The problem at this site on the PAAR domain-containing protein from an unclassified Lysobacter is how to cover a largely hydrophobic stretch of strands and loops while accommodating the polar and charged groups scattered through it. The binder is a 116-residue nanobody. Every structure here, like every gain or loss in binding, is a computational estimate rather than a measurement.

Target: MPKRYIIVVGDTTTAGGQTIEGLPDVRVACTDGGLRAVTCPGHAVTCGQCGRTTVLEGAIYFGNLRVAYDGAALACGHRLVSRKQRLVSVEVAEENTASDTTGPS

Starting nanobody: EVQLVESGGGLVQAGGSLGLSCSASGLDFVLNSMGWYRQAPGKQREFVARIYIFGSTEYADTVKGRFTISRDNAKNTVYLQMNSLKPEDTAVYYCSSIDFRGNEYWGQGTLVTVSS

Predicted complex (target, then binder):
């Protein structure tokens, strides 16, 4: 299954804006040196075109913890974009076309 | 029921090293952030180190470069390796856990004494 970077507070969307909620006790080291809370389905996002919306899609990391990932859908129809961290990925059920990512990983 | 049991405390000379461990039971260890706090006599409990469920770590400024937190998810155990110990590191060290829903659990502590 393809892996996608997980989403943290301060990530963005395909329409701009940023994620504003996450699990305060689940944090990931980010490329800017900070620790940011992991964003999950149901968490709030400010979409640059749609205003306040929520994360719709997630993937199971372990047990009953579902996390948002790069490309996950928002209730408004736009998608999340990972910007802040490059350490943690989650397996996501594949539904893409054959032309998706082809580089080494 | 959740139980956190610290071990490895004792008396050590300044400049020495000591390793602490904390065994957890009654919780889903993989889904808990684990940490160490310490309390010297007459002082407030203070943060020492934390390791998050994805392996990212956080340290108090006073211990950075000397202490290392790690975890072994297969053994449900978190560790604190303490190097270059100073008399001011003398304290009762407490293991803590926080699940992703915010429920917090504490051990009973293990005493570390650093003599000059």
């Amino acid at each position: 299954m393809p892996k996608r970077y997980i989403i943290v507070v301060g990530d963005t969307t395909t329409a701009g804006g940023q994620t504003i909620e996450g699990l305060p006790d689940v944090r990931v080291a980010c490329t800017d040196g900070g620790l940011r809370a992991v964003t999950c389905p149901g968490h709030a996002v400010t979409c640059g075109q749609c205003g306040r919306t929520t994360v719709l899609e997630g993937a199971i990391y372990f047990g009953n913890l579902r996390v948002a990932y790069d490309g996950a859908a928002l209730a408004c129809g736009h998608r999340l974009v990972s910007r802040k961290q490059r350490l943690v990925s989650v397996e996501v059920a594949e539904e893409n076309t054959a032309s998706d990512t082809t580089g080494p990983s | 029921e959740v139980q956190l049991v610290e071990s490895g405390g004792g008396l050590v000379q300044a400049g020495g090293s000591l390793g602490l461990s904390c065994s957890a039971s009654g919780l889903d260890f993989v889904l808990n952030s684990m940490g160490w706090y310490r309390q010297a006599p007459g002082k407030q409990r203070e943060f020492v180190a934390r390791i998050y469920i994805f392996g990212s770590t956080e340290y108090a400024d006073t211990v950075k470069g000397r202490f290392t937190i790690s975890r072994d998810n297969a053994k449900n155990t978190v560790y604190l390796q303490m190097n270059s110990l100073k008399p001011e590191d003398t304290a009762v060290y407490y293991c803590s856990s926080i699940d992703f829903r915010g429920n917090e659990y504490w051990g009973q502590g293990t005493l570390v004494t650093v003599s000059s």

Numbering runs sequentially along each chain, with no antibody scheme. Each round mutates the template, meaning the best design so far, and is judged against it.

## Round 1: F54Y

Phe54 in CDR2 sits among the target's Ile6, Val26, Val28, Val38, Tyr61 and Val88. If F54Y is made, binding is predicted to be far poorer. No reliable pose emerges, but my inference is that this greasy pocket has little room, and no good partner, for a hydroxyl.

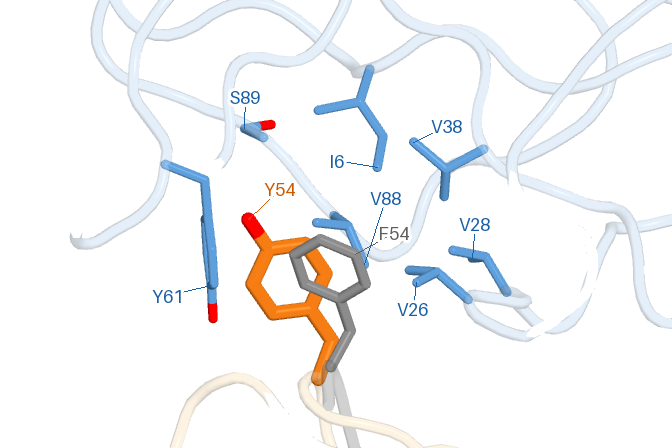
F54Y overlaid on the earlier pose near target Ile6, Val26, Val28 and Tyr61, with the old side chain gray, the new one orange and target residues blue. Dashes in these pictures mark polar contacts in a single prediction; some don't hold up in repeat predictions, and the text doesn't count them.

## Round 2: Y52N

Tyr52, also in CDR2, lies against the target's Asp25, Val26 and Arg27. The computed effect of Y52N is strongly unfavorable for binding. The complex becomes uncertain, probably because a short amide cannot replace a broad ring spanning three residues.

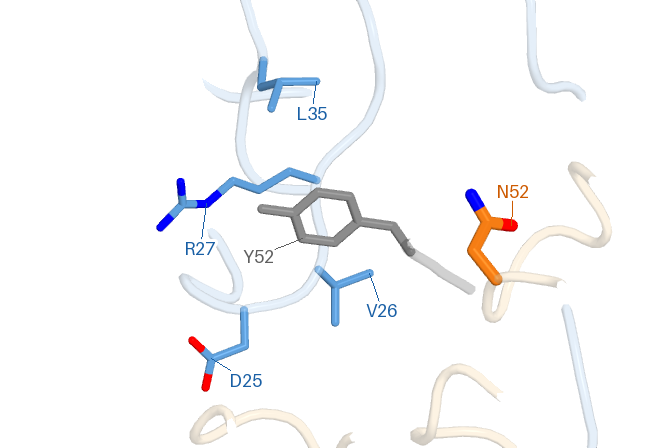
Y52N beside target Asp25, Val26, Arg27 and Leu35.

## Round 3: E58A

Glu58 in CDR2 rests on the target's Leu35. Predicted affinity with E58A falls steeply from the template, and the nanobody has no dependable placement. Alanine may be too short to stand in for glutamate's methylenes, though one contact hardly explains so large a loss.

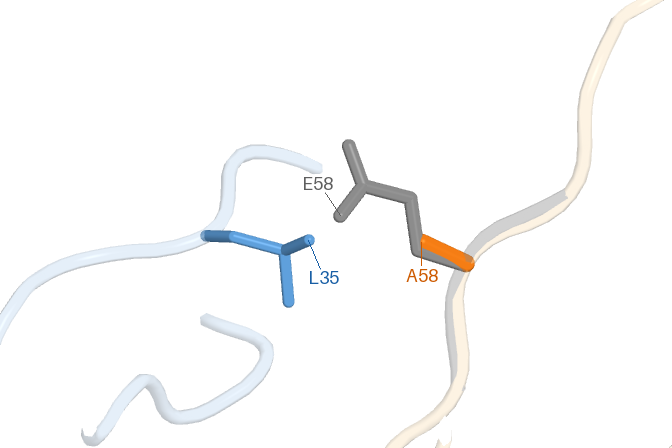
E58A overlaid on the earlier pose, next to target Leu35.

## Round 4: V30I and S56D

Val30 in CDR1 touches the target's Phe62, while Ser56 in CDR2 meets target Val28 and hydrogen-bonds to the backbone of Ala29. I'd call V30I with S56D a heavy loser for predicted binding. There is no trustworthy pose. A carboxylate beside hydrophobic residues could be costly, but the extra bulk at position 30 may also contribute.

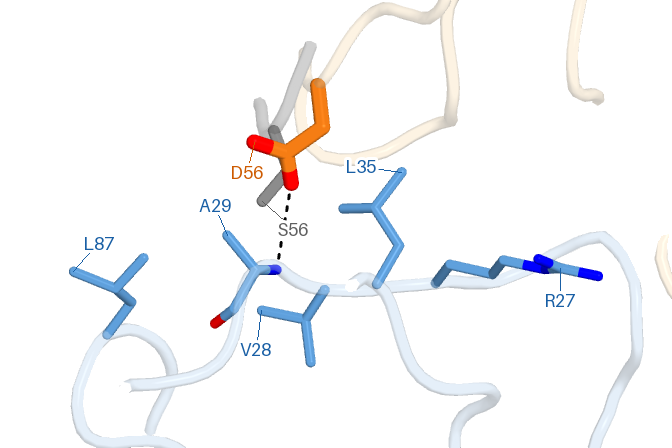
S56D near target Arg27, Val28, Ala29 and Leu35.

## Round 5: S33R

Ser33 in CDR1 hydrogen-bonds to the backbone of the target's Asp25. If S33R is made, binding is expected to be far better. Arg33 forms a salt bridge with Asp25, and the nanobody's Tyr52 gains contact with target Leu35. The long, positive side chain likely pays off by pairing with a charge that serine leaves unanswered. S33R enters the template.

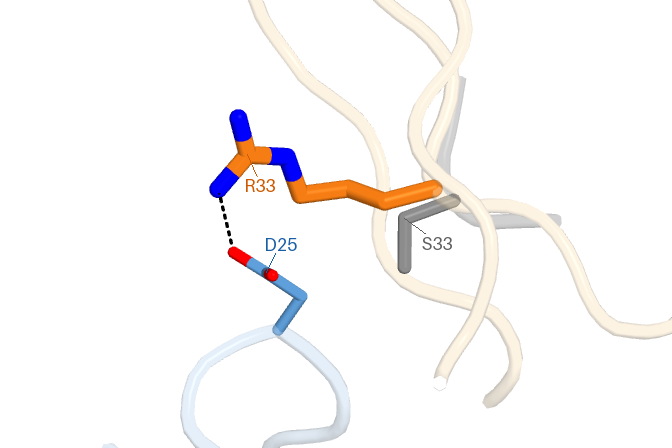
S33R with target Asp25.

## Round 6: D28N and F54L

Asp28 in CDR1 only grazes the target's Phe62 and Gly63, whereas Phe54 nestles against target Ile6, Val26, Val28, Tyr61 and Val88. Together, D28N and F54L come out as strongly unfavorable for modelled binding. No convincing pose remains. I suspect leucine underfills the pocket, but D28N is not separately tested.

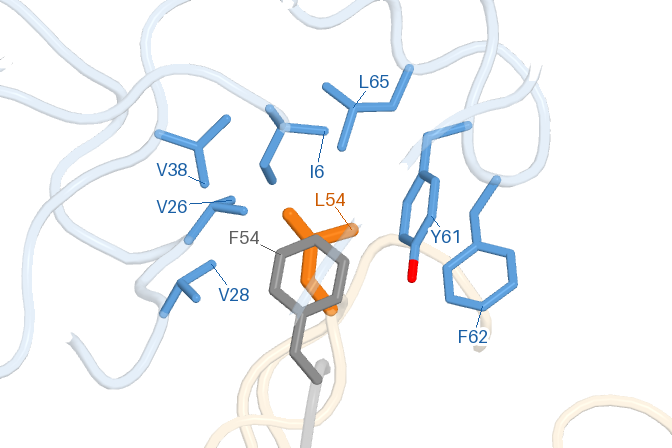
F54L among target Ile6, Val26, Val28, Val38 and Tyr61.

## Round 7: V30N and F100K

Val30 contacts the target's Phe62, and Phe100 in CDR3 covers target Leu23, Asn64 and Leu65. With V30N and F100K, predicted affinity drops far below the template's. Asn30 still touches Phe62. Lys100 lies against Asn64 and hydrogen-bonds to its side chain and backbone, but loses both leucines. Those bonds apparently cannot repay the hydrophobic contact given up, though either mutation could be responsible.

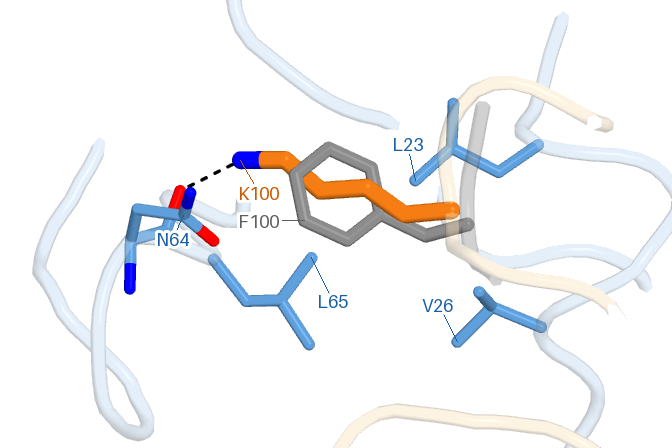
F100K near target Leu23, Val26, Asn64 and Leu65.

## Round 8: L31F and R33K

Leu31 in CDR1 sits on the target's Phe62 and Leu65, while Arg33 pairs with target Asp25. I'd call L31F with R33K a big loser in predicted binding. The pose is unresolved. The ring may crowd its neighbors, or lysine may lack arginine's reach and geometry despite keeping the charge.

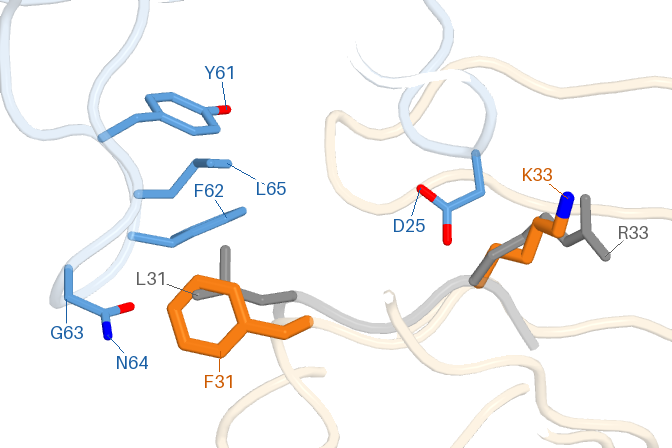
L31F and R33K with target Asp25, Phe62 and Leu65.

## Round 9: L31M

L31M alone replaces the leucine touching the target's Phe62 and Leu65. With this mutation, modelled binding is much poorer. Met31 keeps both partners, while the nanobody's Phe54 loses target Val28. Perhaps branched leucine seats the loops better than flexible methionine, but the contacts only partly explain the drop.

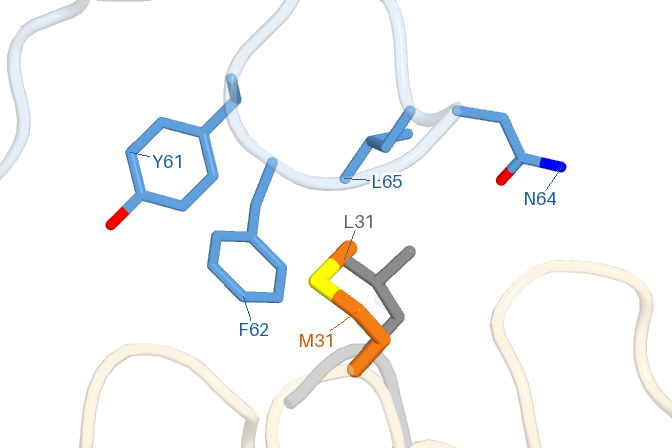
L31M beside target Tyr61, Phe62, Asn64 and Leu65.

## Round 10: E58P

E58P puts proline where glutamate leans on the target's Leu35. The predicted effect on binding is very unfavorable, with no credible docked arrangement. Like alanine, proline lacks glutamate's length and charge, and it may also distort the backbone.

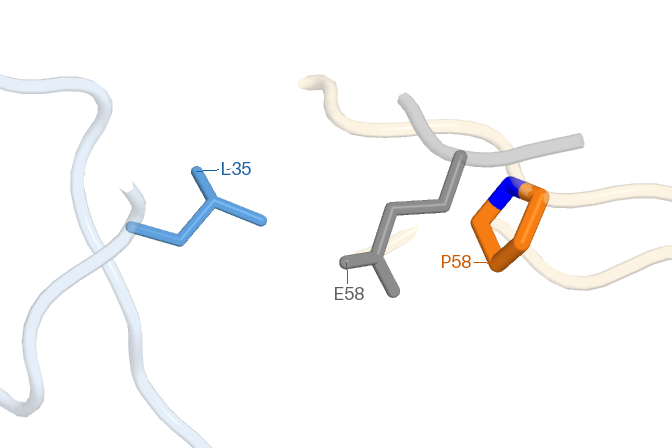
E58P next to target Leu35.

## Round 11: D28S

D28S changes the aspartate brushing the target's Phe62 and Gly63. Predicted affinity improves on the template. Ser28 makes no persistent target contact, and the nanobody's Ser56 loses its hydrogen bond to the target's Ala29 backbone. The contacts don't explain the gain, though shedding an unpaired charge at the rim might help. D28S is carried forward.

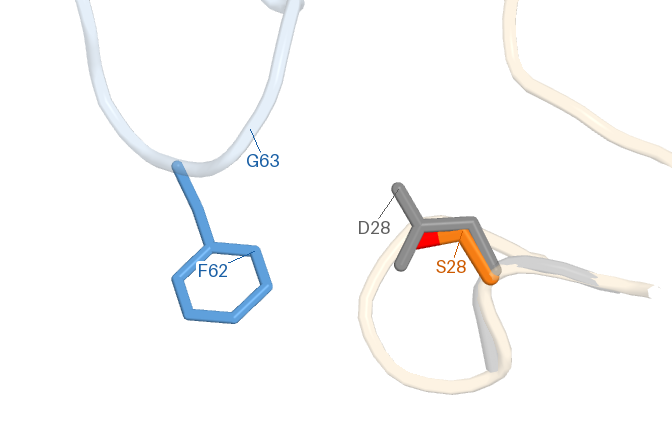
D28S near target Phe62 and Gly63.

## Round 12: I98S

Ile98 in CDR3 presses against the target's Asp25. I'd call I98S a major loser for computed binding. Ser98 still touches Asp25, and the nanobody's Ser56 even regains its bond to target Ala29. The contacts give no clear reason, but serine may be too small to fill the space beside Asp25.

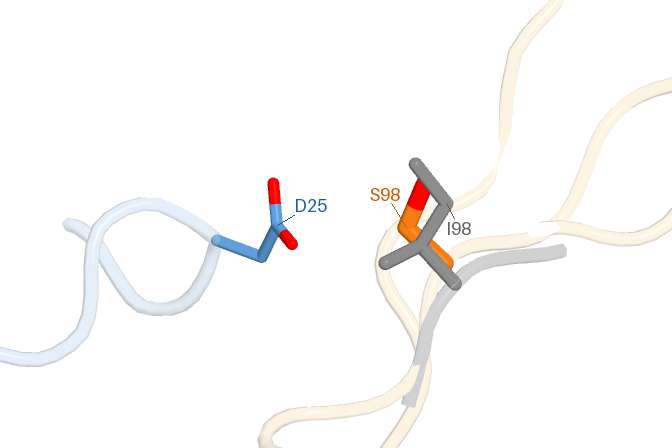
I98S beside target Asp25.

## Round 13: S56M

In the current template, Ser56 just skims the target's Val28, Ala29 and Leu35. If S56M is made, binding is likely to be far weaker, and the model settles on no firm pose. Methionine suits these neighbors chemically, so I read this as a shortage of room, which would also fit round 4.

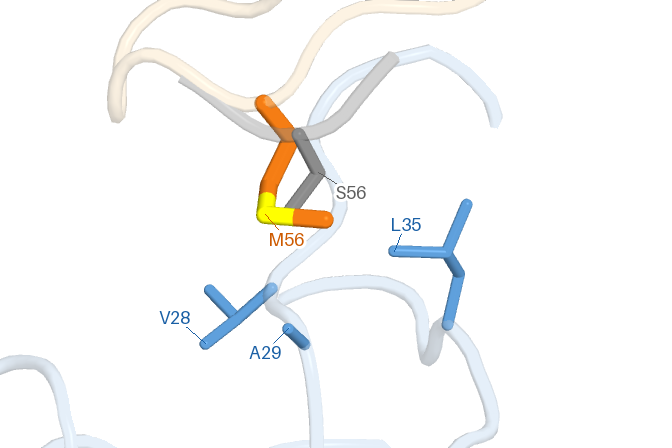
S56M near target Val28, Ala29 and Leu35.

## Round 14: R33V and G102I

Arg33 holds the salt bridge to the target's Asp25, which Gly102 in CDR3 only lightly contacts. The computed effect of R33V with G102I is severely unfavorable, and the pose is doubtful. Valine cannot form a salt bridge, but isoleucine might also strain or crowd CDR3, so the blame cannot be divided.

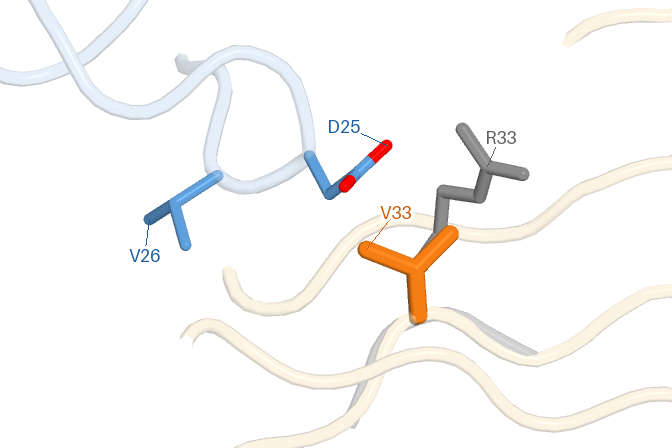
R33V overlaid on the earlier pose, near target Asp25 and Val26.

## Round 15: F100W

F100W enlarges the ring lying on the target's Leu23, Asn64 and Leu65. Predicted affinity declines sharply from the template. Trp100 retains all three partners and adds a hydrogen bond to Asn64, so the contacts alone don't account for it. The indole may simply fit less well. As with lysine, bonding to Asn64 is no guarantee of a gain.

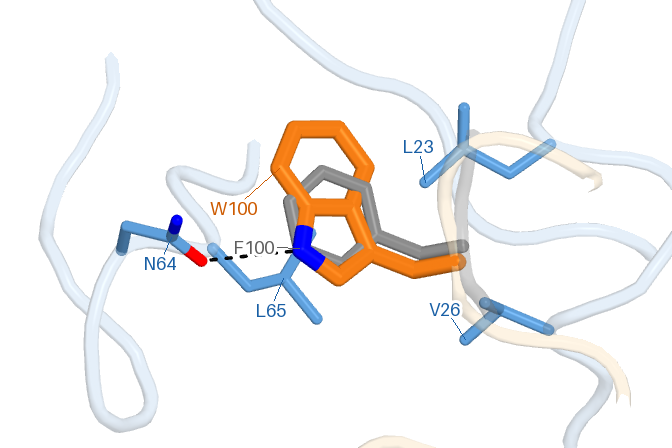
F100W among target Leu23, Val26, Asn64 and Leu65.

## Round 16: S56A and I98T

Ser56 sits loosely by the target's Val28, Ala29 and Leu35, and Ile98 contacts target Asp25. I'd call S56A with I98T a winner for predicted binding. Ala56 settles against Leu35, and Thr98 stays on Asp25. Elsewhere, Arg33 adds close packing with Asp25, while target Val26 gains contact with the nanobody's Tyr52 and loses it with Phe54.

Alanine plausibly offers a nonpolar surface without crowding, and threonine keeps the beta branch that serine lacks at position 98. Neither can be credited alone, and both join the template.

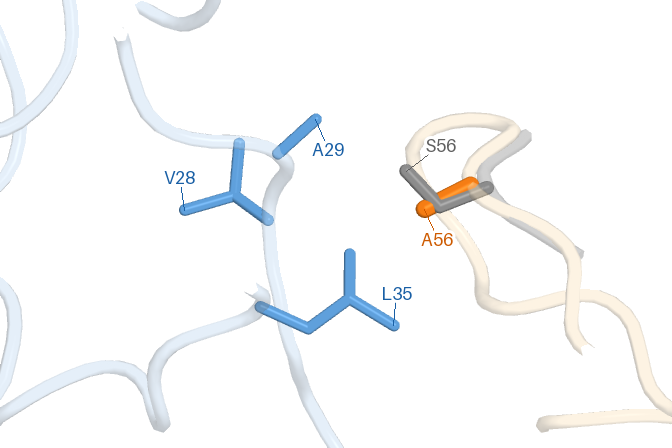
S56A beside target Val28, Ala29 and Leu35.

## The resulting design

The best design overall carries D28S, S33R, S56A and I98T. It has a confidently modelled interface and is predicted to bind far better than the starting nanobody.

Final nanobody: EVQLVESGGGLVQAGGSLGLSCSASGLSFVLNRMGWYRQAPGKQREFVARIYIFGATEYADTVKGRFTISRDNAKNTVYLQMNSLKPEDTAVYYCSSTDFRGNEYWGQGTLVTVSS

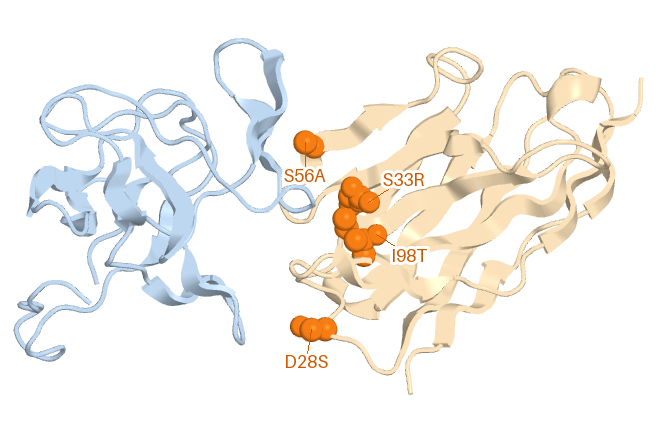
The final complex, with the target pale blue, the nanobody pale orange and side chains that differ from the start as orange spheres.

## What this target wants

The predictions favor closely fitted hydrophobic contacts around one charge pair, the nanobody's Arg33 with the target's Asp25. Three binder aromatics carry much of the rest: Phe54 in the pocket of target Ile6, Val28, Tyr61 and Val88, Tyr52 across target Asp25 to Arg27 and Leu35, and Phe100 over target Leu23, Asn64 and Leu65.

In support, they favor keeping binder Leu31 on target Phe62 and Leu65, and binder Glu58 on target Leu35. Binder Val30 and Ile53 also make hydrophobic contacts, but the former is never varied alone and the latter never at all. Position 56 seems to need a small side chain, position 98 a beta-branched one, and position 28 does better with serine than aspartate.

They disfavor bulk at 56, shrinking 52 or 58, serine at 98, and trading hydrophobic fit for extra hydrogen bonds. Even conservative swaps such as F54Y, L31M and F100W carry large predicted costs, so shape appears to matter here as much as chemical class.